The binder, an antibody Fv, covers a largely helical surface of an ANTAR domain-containing protein from Aurantimonas: an alanine-rich helix, the loop after it and part of another helix. All structures and binding effects here are computed, not measured.

Target: MDQIQTQALEAVARASAAGSLLIVRQTAARIATANGISSEEHIDELARIIIGEGGRLGVAMEPGLREAIERLKSEGGGSSVAL

Starting design: VH: EVQLLQSGAELVRPGALVKLSCKASGFSVTRLTIHWVKQRPEQGLEWFGWIIPLVNISIYDPKFQGKASITADTSSNTAYLQLSSLTSEDTAVYYCAGTVLGRIDKNYWGQGTSVTVSS VL: DVLMTQTPLSLPVSLGDQASISCRSSQSLQEPNGINLLEWYLQKPGQSPKLLIYKASNRVSGVPDRFSGSGSGTDFTLKISRVEAEDLGVYYCFQKMHEPFTFGGGTKLEIK

This is the structural model for those sequences.
Amino acid sequence: MDQIQTQALEAVARASAAGSLLIVRQTAARIATANGISSEEHIDELARIIIGEGGRLGVAMEPGLREAIERLKSEGGGSSVAL
Amino acid sequence: EVQLLQSGAELVRPGALVKLSCKASGFSVTRLTIHWVKQRPEQGLEWFGWIIPLVNISIYDPKFQGKASITADTSSNTAYLQLSSLTSEDTAVYYCAGTVLGRIDKNYWGQGTSVTVSS
Amino acid sequence: DVLMTQTPLSLPVSLGDQASISCRSSQSLQEPNGINLLEWYLQKPGQSPKLLIYKASNRVSGVPDRFSGSGSGTDFTLKISRVEAEDLGVYYCFQKMHEPFTFGGGTKLEIK
């Protein structure tokens, strides 16, 4: 948990420093995968942490359409609905 | 008003090590990103690394890994560049440049530190 | 590494002329949201570089409106509508999209 929060802050700080766009769900999923986390509930919580840090450090953010599609695929057993 | 004050000129022999400083004032170094830029005599600018002191991450151009070490000390509000195993190719002016986190339009440069490697 | 190619290398002008400096990158500098992570710097003789333009087209506060940046993707231009003596020096483009970050080779703006 502390390591994951540190990794979230690091990702946000790098985006803030470069002035680059942070794609929230992709960043959350990457950090989660690196830590062996696959729970959607934990990934959603990580995304909320990233959004909070992004706001604090002045980062432009996008929710991450690909991750939304992947969630819908897992709910329906295959097919997806775009958001 | 943010100012970056760099340490004085260095004249050193091949194989030596130098540590250059970049002291921030007007802002905590933890609110800055510090870039290091090399300029060889009569040449262009070459970026070779940065540090984000808030999270203590240093990132390097691979060509400078092992040559350069970039650190920061929040208690002294100072960023450092250490150069090792110096050769004549390291003769250059070294700039630190600070950018405010979340405000990339707020960009400040030190005056540069001249390093001359002479046998 | 992303190669940044500036043209011309030297740009002689008369005061009051328009100047145009090109910067081409070997990879796109554009983010999915359409923002280009390209900067323009001016280095006057004996001075540190100064940021003029960020995100391709935004002037830093205090930079005269005779400076304008444009372009996207891989092709960028800096224009100076009426060159003044204080504008002379070497101009660099700089990309912050791909690590390691890279400067262009520079364009020297000088009097004919």
């Amino acid at each position: 948990m502390d390591q994951i929060q540190t990794q979230a802050l690091e990702a946000v700080a790098r985006a803030s420093a470069a002035g680059s766009l942070l794609i929230v769900r992709q960043t959350a999923a990457r950090i989660a995968t690196a830590n062996g986390i696959s729970s959607e509930e934990h990934i959603d919580e990580l995304a909320r942490i990233i959004i909070g840090e992004g706001g604090r450090l002045g980062v432009a953010m996008e929710p991450g359409l690909r991750e939304a599609i992947e969630r819908l695929k897992s709910e329906g057993g295959g097919s997806s609905v775009a958001l | 008003e943010v100012q970056l004050l760099q340490s004085g000129a260095e004249l050193v022999r091949p194989g030596a090590l130098v540590k250059l400083s970049c002291k921030a004032s007007g802002f905590s170094v933890t609110r800055l990103t510090i870039h290091w830029v090399k300029q060889r005599p009569e040449q262009g600018l070459e970026w070779f690394g940065w540090i984000i002191p808030l999270v203590n991450i240093s990132i390097y151009d691979p060509k400078f890994q092992g040559k350069a070490s970039i650190t920061a000390d929040t208690s002294s509000n100072t960023a450092y560049l250490q150069l090792s195993s110096l050769t004549s190719e390291d003769t250059a002016v070294y700039y630190c440049a600070g950018t405010v986190l979340g405000r990339i339009d707020k960009n400040y440069w030190g005056q540069g530190t001249s390093v001359t490697v002479s046998s | 590494d992303v190669l940044m190619t500036q043209t011309p290398l030297s740009l002689p002008v008369s005061l009051g002329d328009q100047a145009s400096i090109s910067c081409r990158s070997s990879q796109s500098l554009q983010e999915p949201n359409g923002i280009n992570l390209l900067e323009w710097y001016l280095q006057k003789p004996g001075q540190s570089p100064k940021l003029l333009i960020y995100k391709a087209s935004n002037r830093v506060s205090g930079v005269p409106d005779r400076f304008s940046g444009s372009g996207s993707g891989t092709d960028f231009t800096l224009k100076i509508s009426r060159v003044e003596a204080e504008d002379l020096g070497v101009y660099y483009c700089f990309q912050k999209m791909h690590e390691p970050f890279t400067f262009g080779g520079g364009t020297k703006l000088e009097i004919k």

Numbering is sequential along each chain. Binder residues are marked VH or VL; unmarked residues are the target's.

## Mutant 1: CDR-L1 and CDR-L3

Is VL Asn33Arg/Glu99Arg a predicted improvement or a regression over the running best, the starting design? A large regression. VL Asn33 lay against Leu21 and VL Glu99 formed a salt bridge with Arg14; the mutant has no reliable pose. Facing Arg14 with another positive charge is a plausible cause, though either change could contribute.

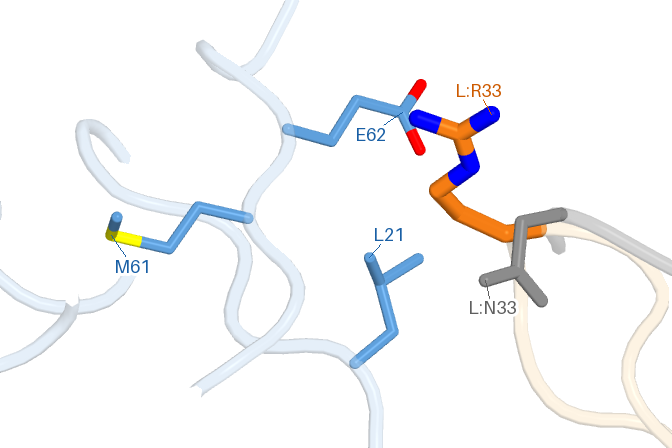
VL Asn33Arg, overlaid on the earlier pose near Leu21, Met61 and Glu62, with the old side chain gray, the new orange and target residues blue. These views use one predicted model apiece and draw its polar contacts as dashes; a bond that most other predictions lack is treated as absent in the text.

## Mutant 2: CDR-H2 and CDR-H3

Is VH Ile57Arg/Gly102His likely to strengthen binding? No, it probably weakens it. VH Ile57 rested on Glu10, and the backbone of VH Gly102 hydrogen-bonded to Ser16. The new placement is uncertain. Histidine may crowd that close approach, but its effect cannot be separated from the arginine's.

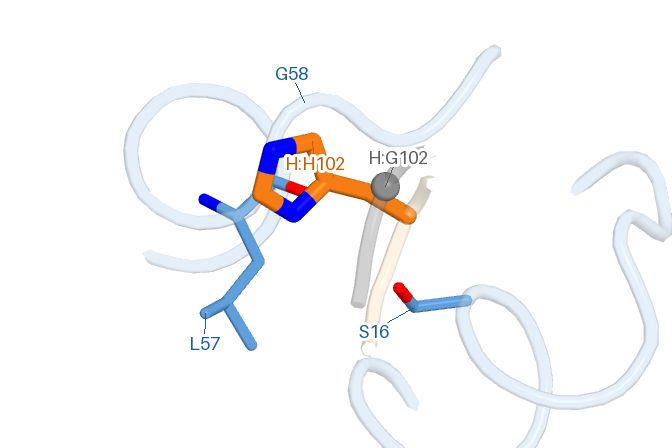
VH Gly102His with Ser16, Leu57 and Gly58.

## Mutant 3: CDR-H1 and CDR-H2

Could VH Thr33Pro/Ile52Leu cost the binder some of its grip? Yes, the predicted grip loosens greatly. Both original residues touched Ala17, with VH Ile52 also reaching Ala13 and Arg14. No dependable pose remains. Proline's constrained backbone or leucine's different branching could spoil the fit against this helix.

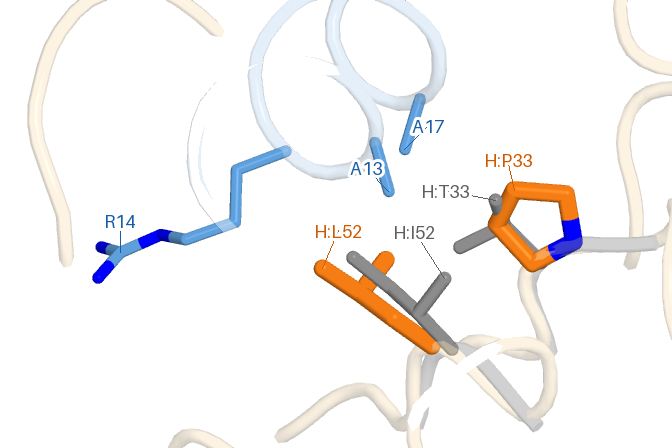
VH Thr33Pro/Ile52Leu, overlaid on the earlier pose beside Ala13, Arg14 and Ala17.

## Mutant 4: CDR-H3 and CDR-L2

Does VH Leu101His with VL Lys55Gly give better affinity than the running best has? No, far poorer predicted affinity. VH Leu101 sat against Ser16 and Ala17, while VL Lys55 only grazed Gly19. The mutant cannot be placed confidently. Losing leucine's nonpolar fit may matter more, though neither change is isolated.

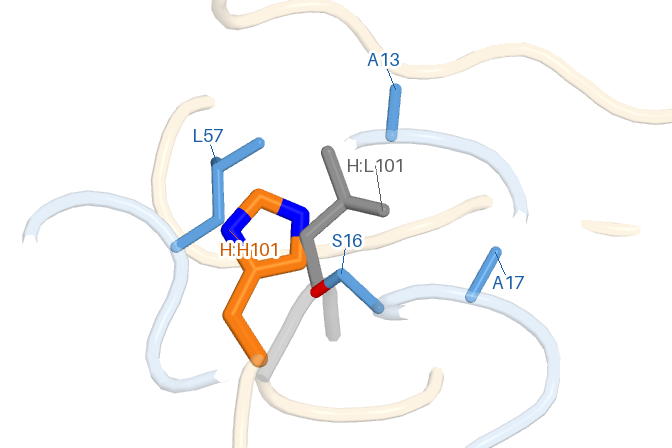
VH Leu101His with Ala13, Ser16, Ala17 and Leu57.

## Mutant 5: VL position 32

How does VL Pro32Val alter recognition of the target? Predicted recognition is about unchanged. Proline packed against Leu21, whereas valine only brushes it, suggesting that this particular contact contributes little. The running best keeps proline.

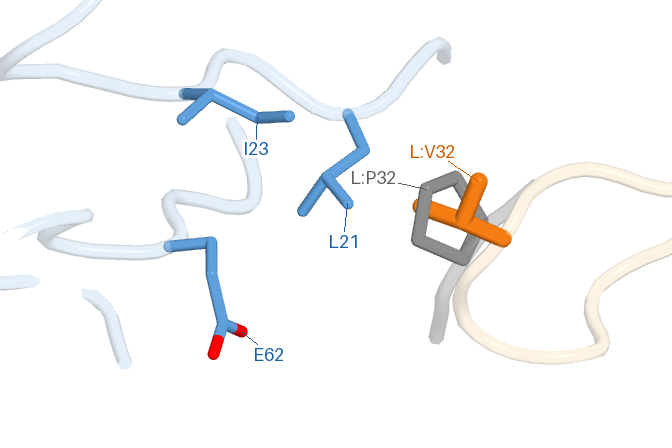
VL Pro32Val with Leu21, Ile23 and Glu62.

## Mutant 6: VH position 104

Does VH Ile104Lys favour binding or disfavour it? It is predicted to disfavour it. Isoleucine covered Gly19, and with lysine the pose becomes uncertain. Glycine offers no charged partner, so a branched, nonpolar side chain may suit this spot better.

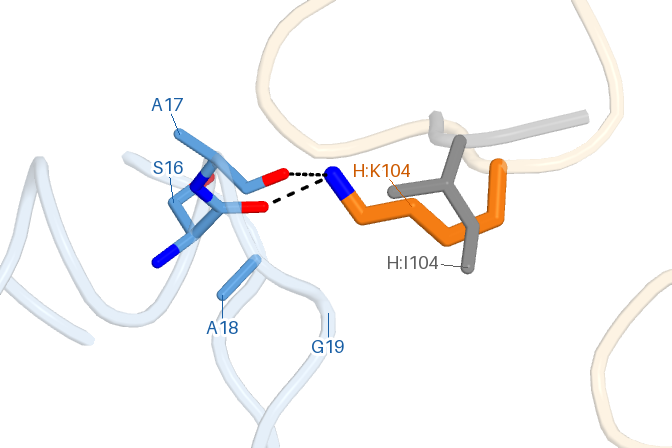
VH Ile104Lys beside Ser16, Ala17, Ala18 and Gly19.

## Mutant 7: Both ends of CDR-H3

In predicted binding, is VH Thr99Ile/Ile104Gly a step forward or back? A long step back, leaving no trustworthy pose. Glycine removes the side chain that covered Gly19, again suggesting that isoleucine is useful there. VH Thr99 had no consistent target contact, but replacing it could also disturb the loop.

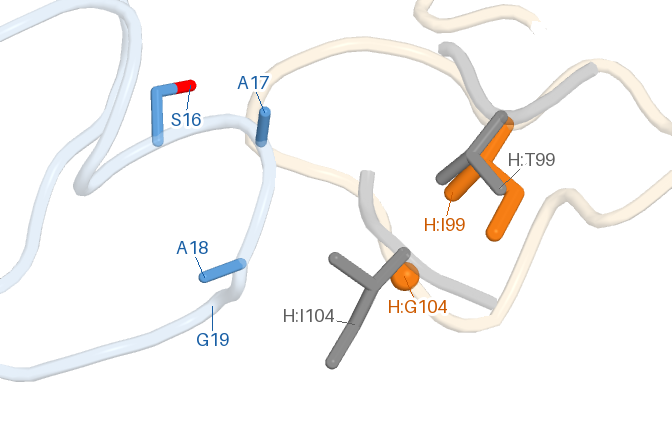
VH Thr99Ile/Ile104Gly beside Ser16, Ala17, Ala18 and Gly19.

## Mutant 8: VL position 33

Is VL Asn33Phe likely to strengthen binding? No, weaker binding is expected. Asparagine lay against Leu21, and phenylalanine yields no reliable placement. Although a leucine might seem to invite a hydrophobic partner, this position apparently prefers a small, polar side chain.

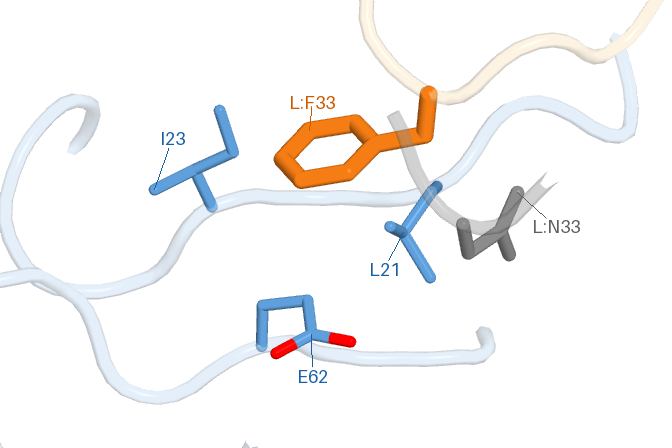
VL Asn33Phe with Leu21, Ile23 and Glu62.

## Mutant 9: VL position 36

Could VL Asn36Ser loosen the binder's grip? No, the modelled grip tightens, and this mutant becomes the running best. Neither residue touches the target consistently, so contacts do not explain the gain. An effect on the shape of CDR-L1 is possible.

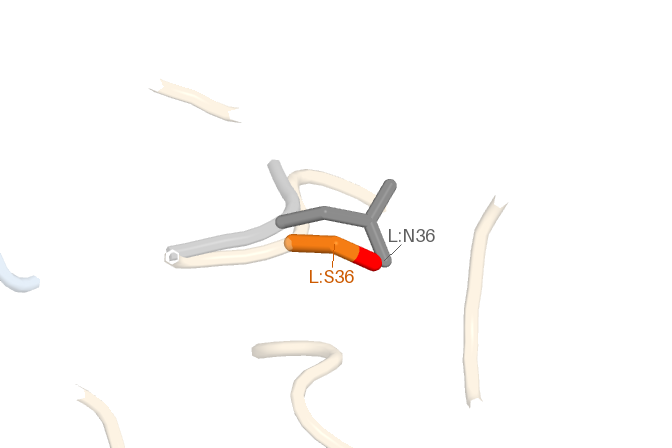
VL Asn36Ser, with no target residue close enough to be drawn.

## Mutant 10: VH position 101

Does VH Leu101Trp improve on the affinity of the running best? No, computed affinity is much poorer. Leucine fitted against Ser16 and Ala17, while tryptophan leaves the pose unresolved. Taken with the histidine mutant, this suggests that the spot accommodates an aliphatic side chain better than a rigid ring.

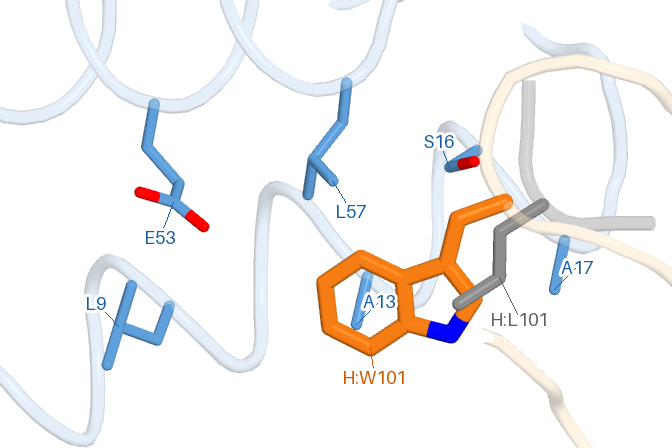
VH Leu101Trp with nearby Ala13, Ser16, Ala17 and Leu57.

## Mutant 11: CDR-H2 and CDR-L1

How does VH Val55Lys with VL Glu31Thr affect recognition? Predicted recognition worsens sharply, with no dependable pose. VH Val55 nestled against Leu9, Glu10 and Ala13. VL Glu31 lay along Ser20 and Leu21, hydrogen-bonding to the latter's backbone. Lysine adds charge to a partly nonpolar patch and threonine may be too short for that bond; either could be costly.

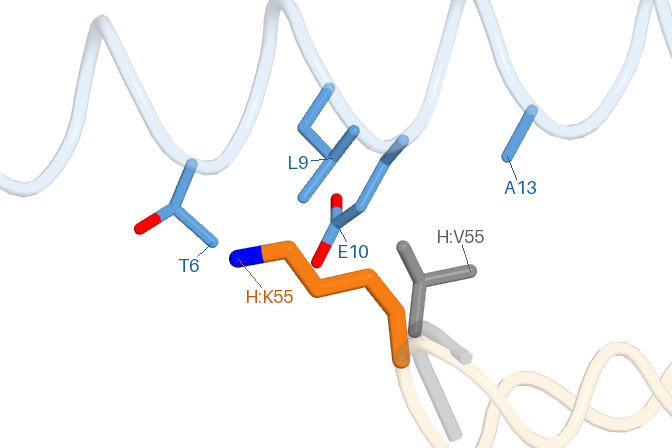
VH Val55Lys, overlaid on the earlier pose near Thr6, Leu9, Glu10 and Ala13.

## Mutant 12: VH position 33

Does VH Thr33Phe favour binding or disfavour it? It strongly disfavours predicted binding. Threonine sat against Ala17, and the mutant cannot be placed with confidence. Alanine lets the binder approach the helix closely, probably leaving too little room for a phenyl ring.

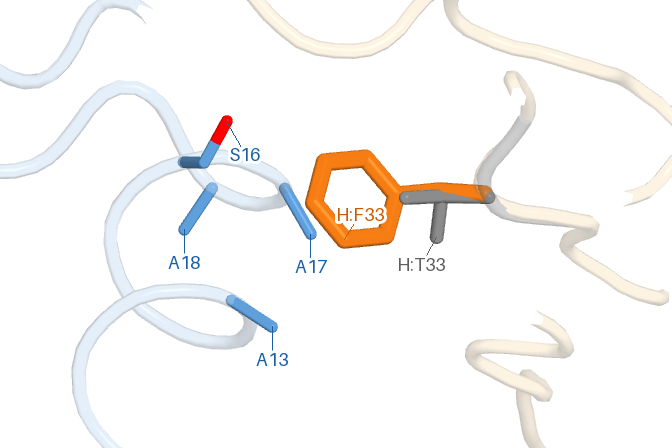
VH Thr33Phe, overlaid on the earlier pose near Ala13, Ser16, Ala17 and Ala18.

## Mutant 13: VL positions 33 and 99

Is VL Asn33Asp/Glu99Asp a predicted improvement or a regression? A large improvement, and both changes carry forward. VL Asp33 still lies against Leu21, and VL Asp99 keeps the salt bridge to Arg14, but the pose shifts. VH Trp50 trades Ala18 for Ala13 and Arg14, VH Val55 gains Leu57, and VH Ile52 loses Arg14 and Ala17. The shorter acid may draw the binder into a better seat, though neither change can be credited alone.

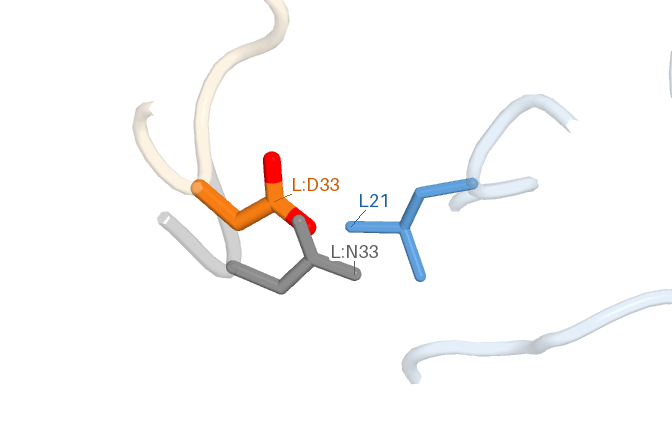
VL Asn33Asp beside Leu21.

## Mutant 14: CDR-L3

Is VL His98Asp/Phe101Leu likely to strengthen binding? No, it probably weakens it greatly. VL His98 grazed Arg14 and VL Phe101 rested on Ala18; neither replacement holds a contact. The pose shifts again: VH Trp50 loses Ala13 and Arg14, and VH Val55 trades Leu57 for Ala13, while VH Ile52 regains Arg14 and Ala17. Leucine may be too small to support the previous seating, and the added acid finds no lasting partner.

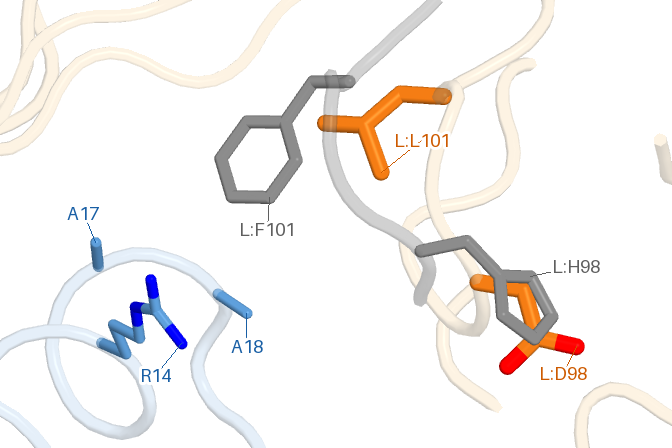
VL His98Asp/Phe101Leu with Arg14, Ala17 and Ala18.

## Mutant 15: CDR-H2

Could VH Leu54Asp/Ile59Arg cost the binder some grip? No, the predicted grip tightens, giving a new running best. VH Leu54 only skimmed Arg56 and Leu57, whereas aspartate makes a salt bridge and a backbone hydrogen bond with Arg56. VH Arg59 brushes Glu10, where isoleucine had no regular contact, and VH Arg31 gains a hydrogen bond to the Arg56 backbone. The bonds around Arg56 seem the likeliest explanation, although the changes are not tested separately.

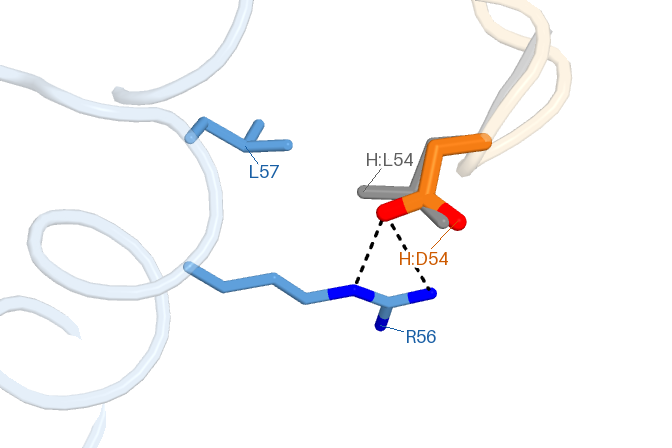
VH Leu54Asp with Arg56 and Leu57.

## Mutant 16: CDR-H1 and CDR-L3

Does VH Arg31Trp with VL Asp99Tyr give better affinity than the running best has? No, predicted affinity is far poorer, and the pose is uncertain. The changes remove the arginine that bonded to the Arg56 backbone and the acid that paired with Arg14. Either loss, or the added aromatic bulk, could be responsible.

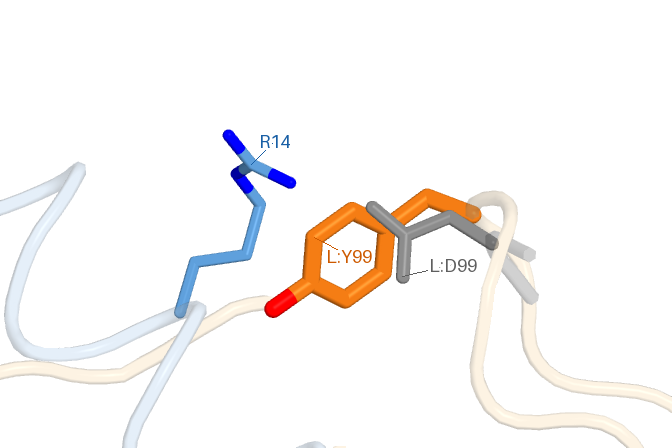
VL Asp99Tyr beside Arg14.

## What this target wants

The best design is mutant 15, carrying VH Leu54Asp/Ile59Arg and VL Asn33Asp/Asn36Ser/Glu99Asp. Its modelled interface is confident, and its predicted binding is far better than the start's.

Final design: VH: EVQLLQSGAELVRPGALVKLSCKASGFSVTRLTIHWVKQRPEQGLEWFGWIIPDVNISRYDPKFQGKASITADTSSNTAYLQLSSLTSEDTAVYYCAGTVLGRIDKNYWGQGTSVTVSS VL: DVLMTQTPLSLPVSLGDQASISCRSSQSLQEPDGISLLEWYLQKPGQSPKLLIYKASNRVSGVPDRFSGSGSGTDFTLKISRVEAEDLGVYYCFQKMHDPFTFGGGTKLEIK

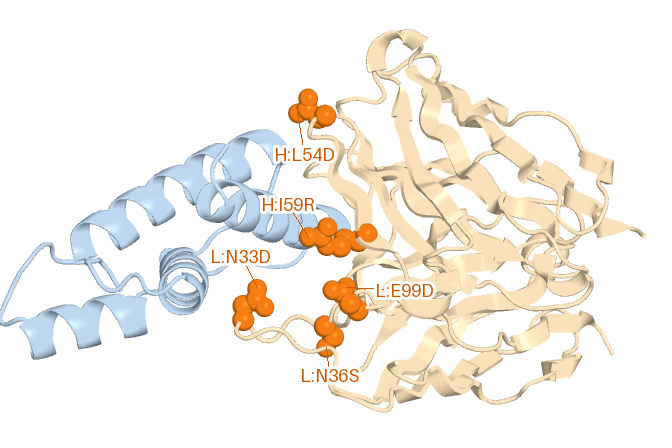
The whole final complex, with the target pale blue, the binder pale orange and side chains that differ from the start as orange spheres.

The predictions favour acids facing the target's arginines: VL Asp99 at Arg14 and VH Asp54 at Arg56, whose backbone also bonds to VH Arg31. Between them, they favour a close, largely nonpolar fit, with small VH Thr33 on Ala17, VH Trp50 and VH Ile52 along the helix, VH Val55 and VH Ile57 at Leu9, VH Leu101 at Leu57, and VL Phe101 over Ala17 and Ala18. At the target's loop, they favour VL Glu31 bonding to the Leu21 backbone and a small polar or acidic residue at VL 33.

Single changes argue against large rings at VH 33, VH 101 and VL 33, and against lysine in place of VH Ile104. Paired changes suggest, less firmly, avoiding the loss of the acid at VL 99 and keeping the original residues at VH 55, VH 57 and VH 102.